# An antibody Fv against Listeria Lmo2424

An aspartate on a loop just past a helix is the landmark of this site on Lmo2424, a Listeria protein. Around it, helices present a mix of acidic and hydrophobic side chains. All structures here are predicted, and every effect on binding is a computational judgement of the modelled interface, with nothing measured.

Target sequence: MRTAQKKGEDFVVFFFTPMCGSCQIASRLVDVVIEADGIQTEVAKVNLNYVPDIAQSLEITSVPALVKFKNGQPADLSYQLHDATAIFEFLYSE

Starting Fv: VH: EVQLVESGGGVVQPGGSLRLSCVASGFTFSGFHANWVRQAPGKGLEWVAFVSKDGSEKYYAESVRGRFTISRDDSKNTVFLQMDSLRPEDTAIYYCAKSIRLRRYGYPTNLIIHWGQGTLVTVSS VL: QSALTQPASVSGSPGQSITISCTGTTSDFGENTYVSWYQQHPGKAPKAIIFDRLPLDSGISNRFSGSKFGNTASLTISGLQAEDEADYYCAASASSEPALFGGGTKVTVL

Predicted starting complex, target first:
């Protein structure tokens, strides 16, 4: 994650914690959606407990969360990870 | 709050025509493929037609090929099914359904993720 | 008629596990073919519940799971409950048929 930010790349991060049941479901939905036609976005999965400074700076208040980065900078945030449609729309929107 | 709302069903004589509509809301319609799936009374599900998100691919079940035409108008978030030369065996509830298409190891899979509530078509004299 | 074969009915008592089979020909089911499962309660539209082995949203109980061996996919419902009484359909994709449904299985909770 930090390396991709330094290179100014476009990517998405999925934030989770290990004891989060809804994160497990959301993580598997992300795995399905990234294989869909029209999705070319790379998604990294990050345990939020290891990056508290990033959690604070991004103002992440809940997991699971998706954060979209453009040119290495945070551009969008979503907590709407309850089904494949919601995740697809977040990733599809460029 | 994904919604797909079908309309245009009704009673029609054999040889007649109907046009079904499906209005989408609560999602970015242009990102998804569209399907019509029907269910005759007391029977199972039968896929009828597919149109890709960009409209470039259309597929039809053999039972309806040449009689039914699927189309989409993304400016109105609407999918259509034009049904011509209707037969009694076309009597069914017609569902609109949205899908994504997954590629894994080269074999595409059409995953239907949401269904409308359906509209009834009855072909009877 | 259907290229995917399901039993017409399966029944079980509350708390039991049941399995619904979905068998296709080799041309319908390869090693890389994914199967989806749909639940339909009486008078209602179908609802997608399982893709491959996994629930499709957070509202689907983890009592539902899928598997596939050879040309047979299976849907397993553990801890059977009254609300599981419904019709269940498997589906797969073929090159010219984006959705190929099984004939459906009625699940009865005794």
């Amino acid at each position: 994650m930090r390396t991709a930010q330094k290179k100014g790349e476009d990517f998405v991060v999925f934030f989770f914690t290990p004891m989060c049941g809804s994160c497990q479901i959301a993580s598997r939905l992300v795995d399905v959606v990234i294989e869909a036609d029209g999705i070319q976005t790379e998604v990294a999965k990050v345990n939020l407990n290891y990056v508290p400074d990033i959690a604070q700076s991004l103002e992440i208040t809940s997991v699971p969360a998706l954060v979209k980065f453009k040119n290495g900078q945070p551009a969008d945030l979503s907590y709407q990870l309850h089904d494949a449609t919601a995740i697809f729309e977040f990733l599809y929107s460029e | 709050e994904v919604q797909l709302v079908e309309s245009g069903g009704g009673v029609v004589q054999p040889g007649g025509s109907l046009r079904l509509s499906c209005v989408a809301s609560g999602f970015t319609f242009s990102g998804f493929h569209a399907n019509w799936v029907r269910q005759a009374p007391g029977k199972g599900l039968e896929w009828v037609a597919f149109v890709s998100k960009d409209g470039s691919e259309k597929y039809y079940a053999e039972s309806v090929r040449g009689r039914f035409t699927i189309s989409r108008d993304d400016s109105k978030n609407t999918v259509f099914l034009q049904m011509d030369s209707l037969r009694p065996e076309d009597t069914a509830i017609y569902y609109c359904a949205k899908s994504i298409r997954l590629r894994r190891y080269g074999y595409p899979t059409n995953l239907i993720i949401h269904w409308g509530q359906g509209t009834l078509v009855t072909v009877s004299s | 008629q259907s290229a995917l074969t399901q039993p017409a009915s399966v029944s079980g008592s509350p708390g039991q596990s049941i399995t619904i089979s979905c068998t296709g020909t080799t041309s319908d089911f390869g090693e890389n073919t994914y199967v989806s499962w749909y639940q339909q309660h009486p008078g209602k539209a179908p609802k997608a519940i399982i893709f491959d082995r996994l629930p499709l949203d957070s509202g689907i109980s983890n009592r539902f799971s899928g598997s596939k061996f050879g040309n047979t996919a299976s849907l397993t419902i553990s801890g059977l409950q009254a609300e599981d009484e419904a019709d269940y359909y498997c589906a797969a994709s073929a090159s010219s048929e984006p959705a190929l449904f099984g004939g459906g299985t009625k699940v009865t909770v005794l």

Numbering is sequential along each chain. Initially, heavy CDR-H3 runs along target V32 to D37, the landmark aspartate. Heavy CDR-H1 meets target F88 and E89, and light CDR-L2 reaches target R28, H82 and D83. Each variant is built on and compared with the reference, the best design up to that point.

## The rim of the site

The variant with L to P at heavy position 111, modelled with the target, seems a much weaker binder. The CDR-H3 leucine only grazes target V32, yet with proline the complex cannot be placed reliably. Proline restricts the backbone and lacks an amide hydrogen, so it may distort the loop. The reference stays.

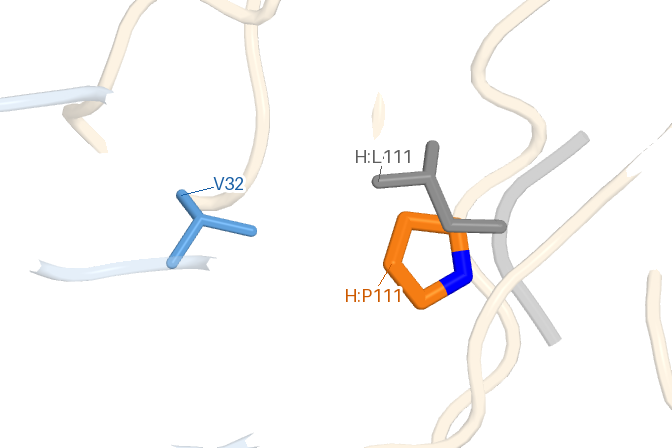
L to P at heavy 111 near target V32, with the old side chain gray, the new one orange and the target blue. Each close-up shows one of several predicted models, with close polar atoms joined by dashes; a bond that most other predictions lack is treated as absent in the text.

With P to M at light position 55 and S to H at light position 58, predicted affinity falls, and both edits are dropped. In CDR-L2, the proline brushes target L29 and the serine makes a backbone hydrogen bond with target H82. The new binding mode is uncertain; either edit could unsettle the loop.

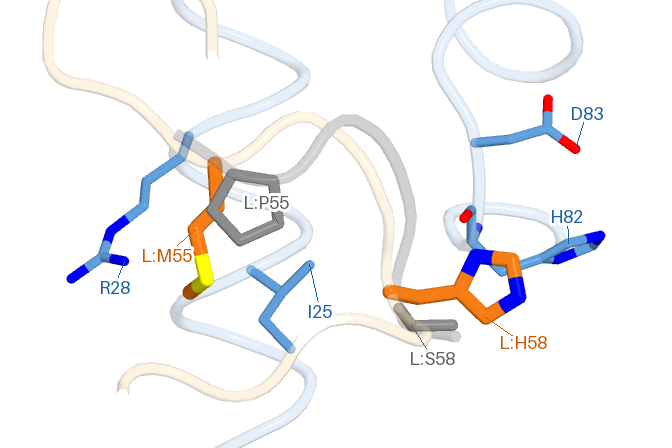
P to M at light 55 and S to H at light 58, with target I25, R28, H82 and D83.

Next to the reference, the variant with F to M at heavy position 27 is predicted to bind far worse. This CDR-H1 phenylalanine only skims target T85 and E89, but methionine leaves no dependable model of the complex. The ring probably supports the loop from within, and it stays.

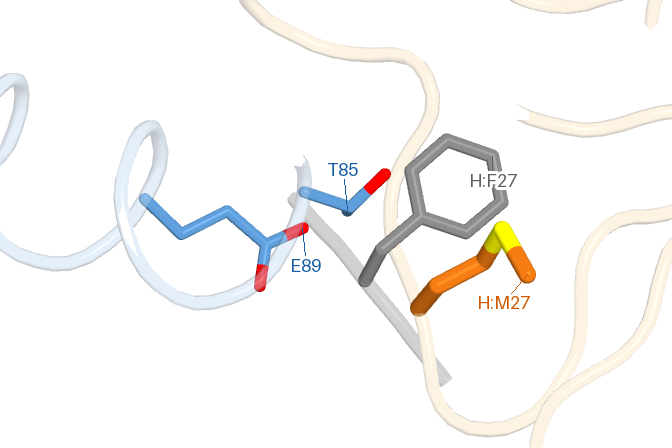
F to M at heavy 27, with target T85 and E89.

## CDR-H3 and the acidic patch

With R to S at heavy position 103 and L to I at light position 54, the predicted hold on the target is about unchanged. Serine keeps the arginine's hydrogen bond to target E35, which joins two backbones and needs no particular side chain. Isoleucine still rests on target R28 and adds V32. Neither edit is kept.

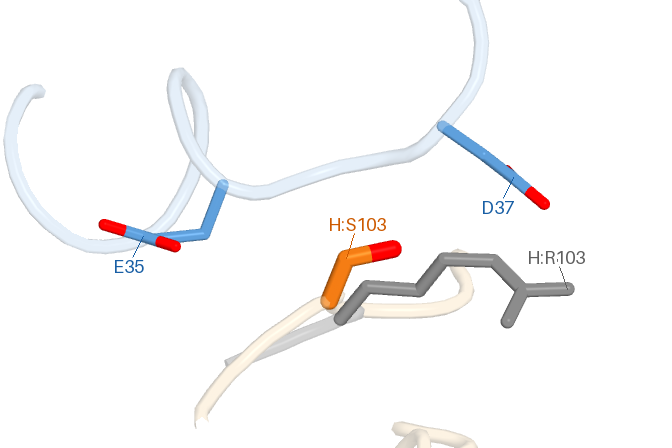
R to S at heavy 103, with target E35 and D37.

After F to K at heavy position 27 and I to K at heavy position 100, the binder is expected to bind far more loosely, and its position becomes unclear. The isoleucine lies against target A36 and F88, a nonpolar surface ill suited to a charge. Losing the ring at heavy 27 could also account for the result. Both edits are discarded.

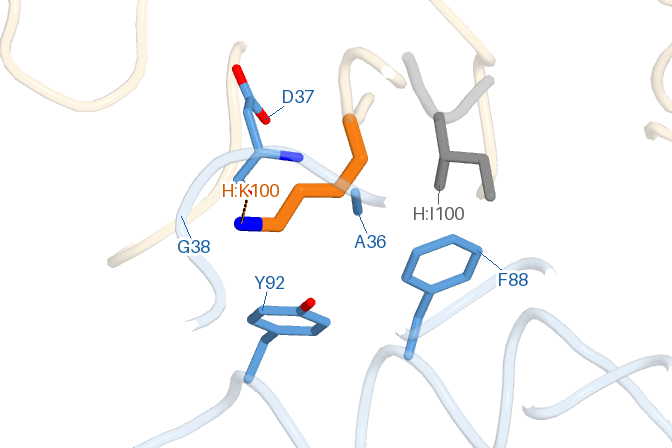
I to K at heavy 100, with target A36, D37, G38, F88 and Y92.

Once S to T at heavy position 30, R to G at heavy position 101 and R to D at heavy position 103 are made, the predicted grip is far looser, with no trustworthy placement. The serine only brushes target Y92. Glycine cannot make heavy R101's salt bridge to target D37, and aspartate brings negative charge toward target E35. Either could hurt, and the set is rejected.

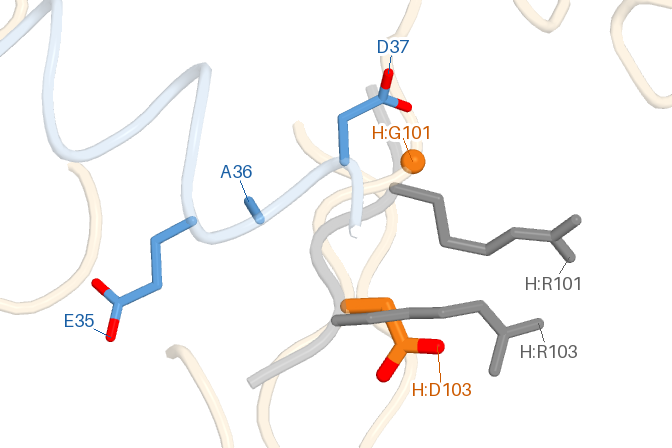
R to G at heavy 101 and R to D at heavy 103, with target E35, A36 and D37.

The variant with R to Y at heavy position 101 alone seems a weaker binder in the model, and its pose is uncertain. Arginine holds target D37 through both a backbone hydrogen bond and a salt bridge. Tyrosine is neutral, suggesting that the charge matters. Arginine stays.

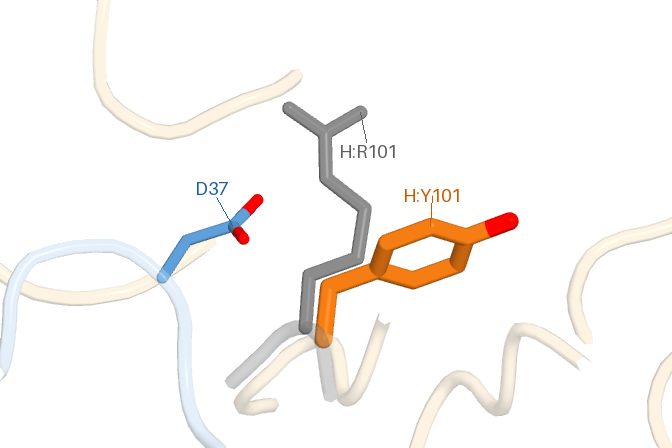
R to Y at heavy 101, with target D37.

## The target's A84 to Y92 stretch

With G to K at heavy position 31 and K to S at heavy position 53, predicted affinity improves. Glycine hardly reaches target F88 and Y92, whereas the long lysine lies against Y92 and hydrogen-bonds to the backbone of target E89. In CDR-H2, serine gives up faint contacts with target D37 and Y92. Elsewhere, heavy R103 meets target D37 and heavy V2 leaves target T85. The added reach plausibly helps, though the edits are not separated. This becomes the reference.

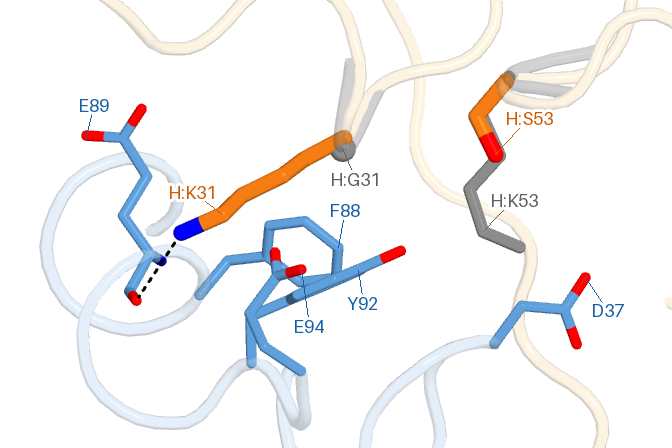
G to K at heavy 31 and K to S at heavy 53, with target D37, F88, E89, Y92 and E94.

Next to the reference, the variant with I to L at heavy position 113 is predicted to bind better. Isoleucine only grazes target A84 and T85, while leucine settles against A84. Branching farther from the backbone apparently fits this small hydrophobic spot. The edit is carried forward.

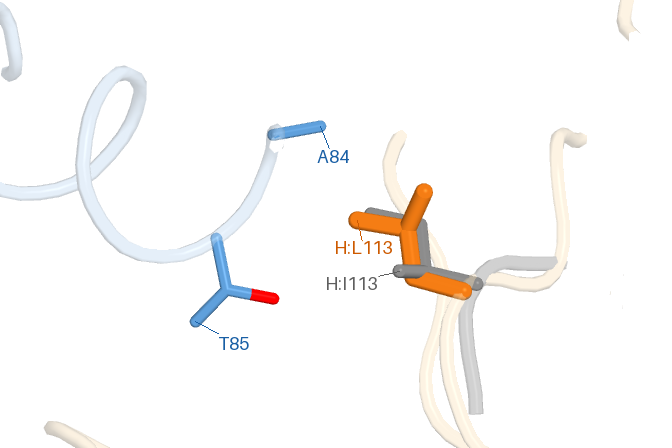
I to L at heavy 113, with target A84 and T85.

## The target's V32 helix and its surroundings

With A to M at heavy position 34, L to T at heavy position 102 and T to I at heavy position 109, the predicted hold is stronger. Leucine spans target V32, E35 and A36; the smaller threonine stays against V32 and hydrogen-bonds to its backbone. Heavy 34 and 109 have no consistent target contact before or after. Heavy H33 gains a hydrogen bond to target D37, and it and heavy R101 nestle against that residue, while heavy K31 loses its bond to target E89. The credit cannot be divided, and all three edits enter the reference.

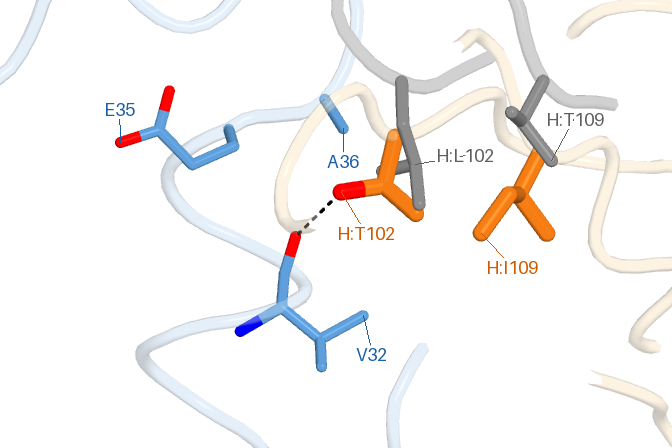
L to T at heavy 102 and T to I at heavy 109, with target V32, E35 and A36.

After F to Y at heavy position 27, R to F at heavy position 101 and L to Y at light position 54, the binder is expected to bind more loosely. Heavy 27 remains marginal to the interface, and light 54 keeps target R28 but trades L29 for V32. Heavy F101 keeps the backbone bond to target D37 without the salt bridge. Heavy H33 also loses D37, and heavy I100 leaves target A36. Poorer anchoring at D37 is a plausible cause, and the reference stands.

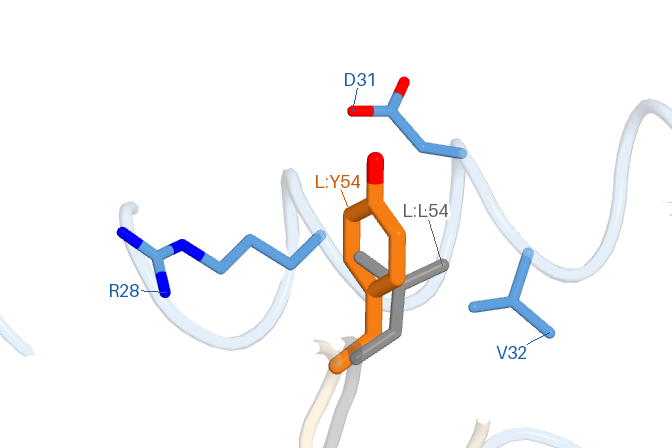
L to Y at light 54, with target R28, D31 and V32 and the old binder superposed on the new pose.

Once T to I at heavy position 102 and Y to R at heavy position 105 are made, the predicted grip loosens. Isoleucine covers target V32, E35 and A36 but has no hydroxyl to bond with V32's backbone. Arginine loses the tyrosine's slight touch on V32. Nearby, heavy H33 and R101 sit less snugly on target D37, although heavy R103 gains contact there. Either edit may be responsible, and neither is kept.

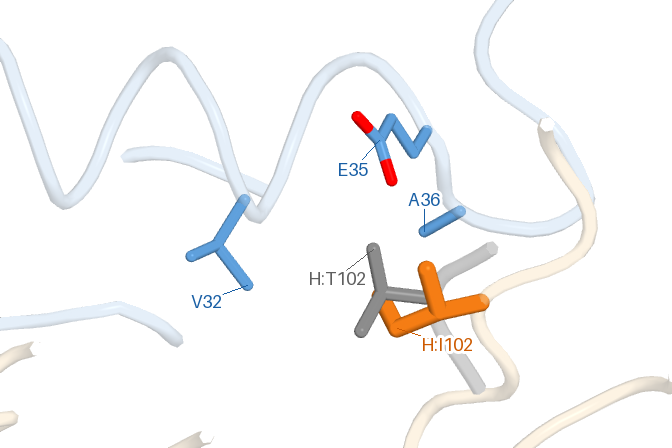
T to I at heavy 102, with target V32, E35 and A36.

The variant with T to L at heavy position 102, Y to S at heavy position 107 and D to Q at light position 57 seems no different as a binder in the model. Leucine swaps the hydrogen bond for broader contact with target V32, E35 and A36, and heavy 107 stays clear of the target. Light 57 loses its backbone bond to target H82 and draws back from D83, while heavy R104 loses its salt bridge to target D31. The contacts do not explain the tie, which suggests that threonine's bond is dispensable. The reference stays.

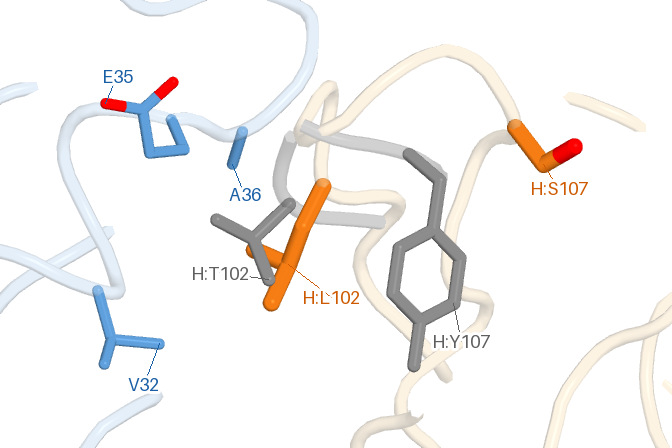
T to L at heavy 102 and Y to S at heavy 107, with target V32, E35 and A36.

With F to Y at heavy position 27 and R to G at heavy position 104, predicted affinity diminishes. Tyrosine, like phenylalanine, only skims the target. The arginine lies across target D31, V32 and E35, pairing with D31's charge, and glycine keeps none of this. Light L54 also leaves target L29, and light L56 loses a backbone bond to target A84. The lost coverage probably contributes, though the tyrosine may too. Both edits are dropped.

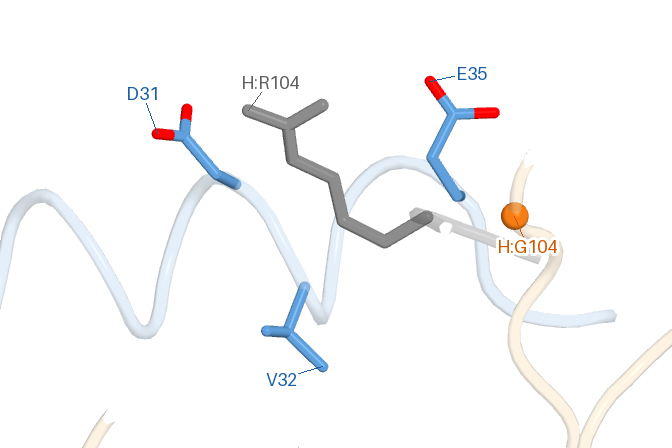
R to G at heavy 104, with target D31, V32 and E35.

Next to the reference, the variant with F to W at heavy position 27, I to Y at heavy position 100 and H to I at heavy position 114 is predicted to bind far worse, with no reliable pose. Tryptophan may crowd CDR-H1, and tyrosine may not fit where isoleucine meets target A36 and F88. The histidine only grazes target T85. No single cause can be assigned, and none of these edits is kept.

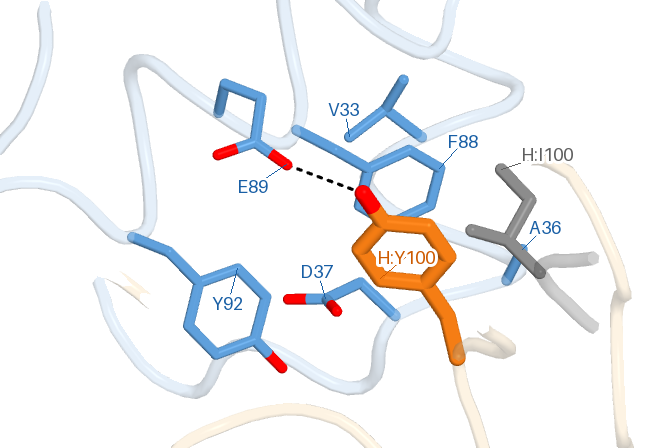
I to Y at heavy 100, with target V33, A36, D37, F88, E89 and Y92.

## The whole interface

The best design carries heavy K31, M34, S53, T102, I109 and L113, with the light chain unchanged. It is predicted to bind far better than the start, through a confidently modelled interface.

Final Fv: VH: EVQLVESGGGVVQPGGSLRLSCVASGFTFSKFHMNWVRQAPGKGLEWVAFVSSDGSEKYYAESVRGRFTISRDDSKNTVFLQMDSLRPEDTAIYYCAKSIRTRRYGYPINLILHWGQGTLVTVSS VL: QSALTQPASVSGSPGQSITISCTGTTSDFGENTYVSWYQQHPGKAPKAIIFDRLPLDSGISNRFSGSKFGNTASLTISGLQAEDEADYYCAASASSEPALFGGGTKVTVL

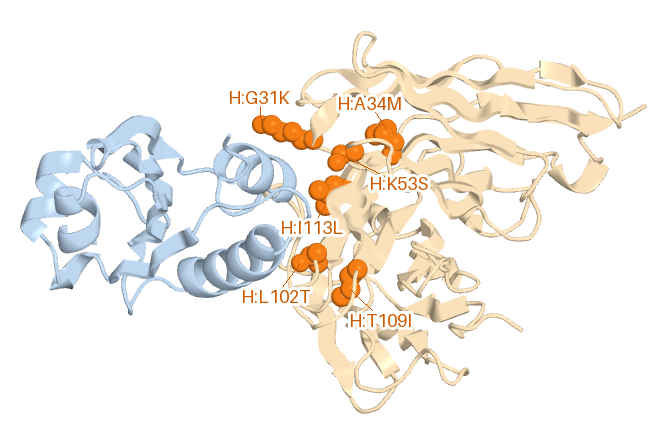
The final complex, with the target pale blue, the binder pale orange and side chains that differ from the start as orange spheres.

The predictions favor positive charge along the target's acidic patch. Heavy R101, joined by H33 and R103, holds target D37, and heavy R104 covers target D31 to E35. Backbone hydrogen bonds secure CDR-H3 to target E35 and D37, and CDR-L2 to target H82 and A84.

They also favor well-fitted aliphatic side chains: heavy I100 against target A36 and F88, and heavy L113 against target A84. Threonine or leucine can serve at heavy 102 beside target V32. Along target T85 to Y92, the best design uses heavy T28 and K98 for hydrogen bonds, and heavy F32 and K31 for surface contact.

The models argue against proline at heavy 111, replacing heavy F27 and removing the charge at heavy 101. Less certainly, since these edits come with others, they disfavor charge or bulk at heavy 100, acid at heavy 103 and glycine at heavy 104.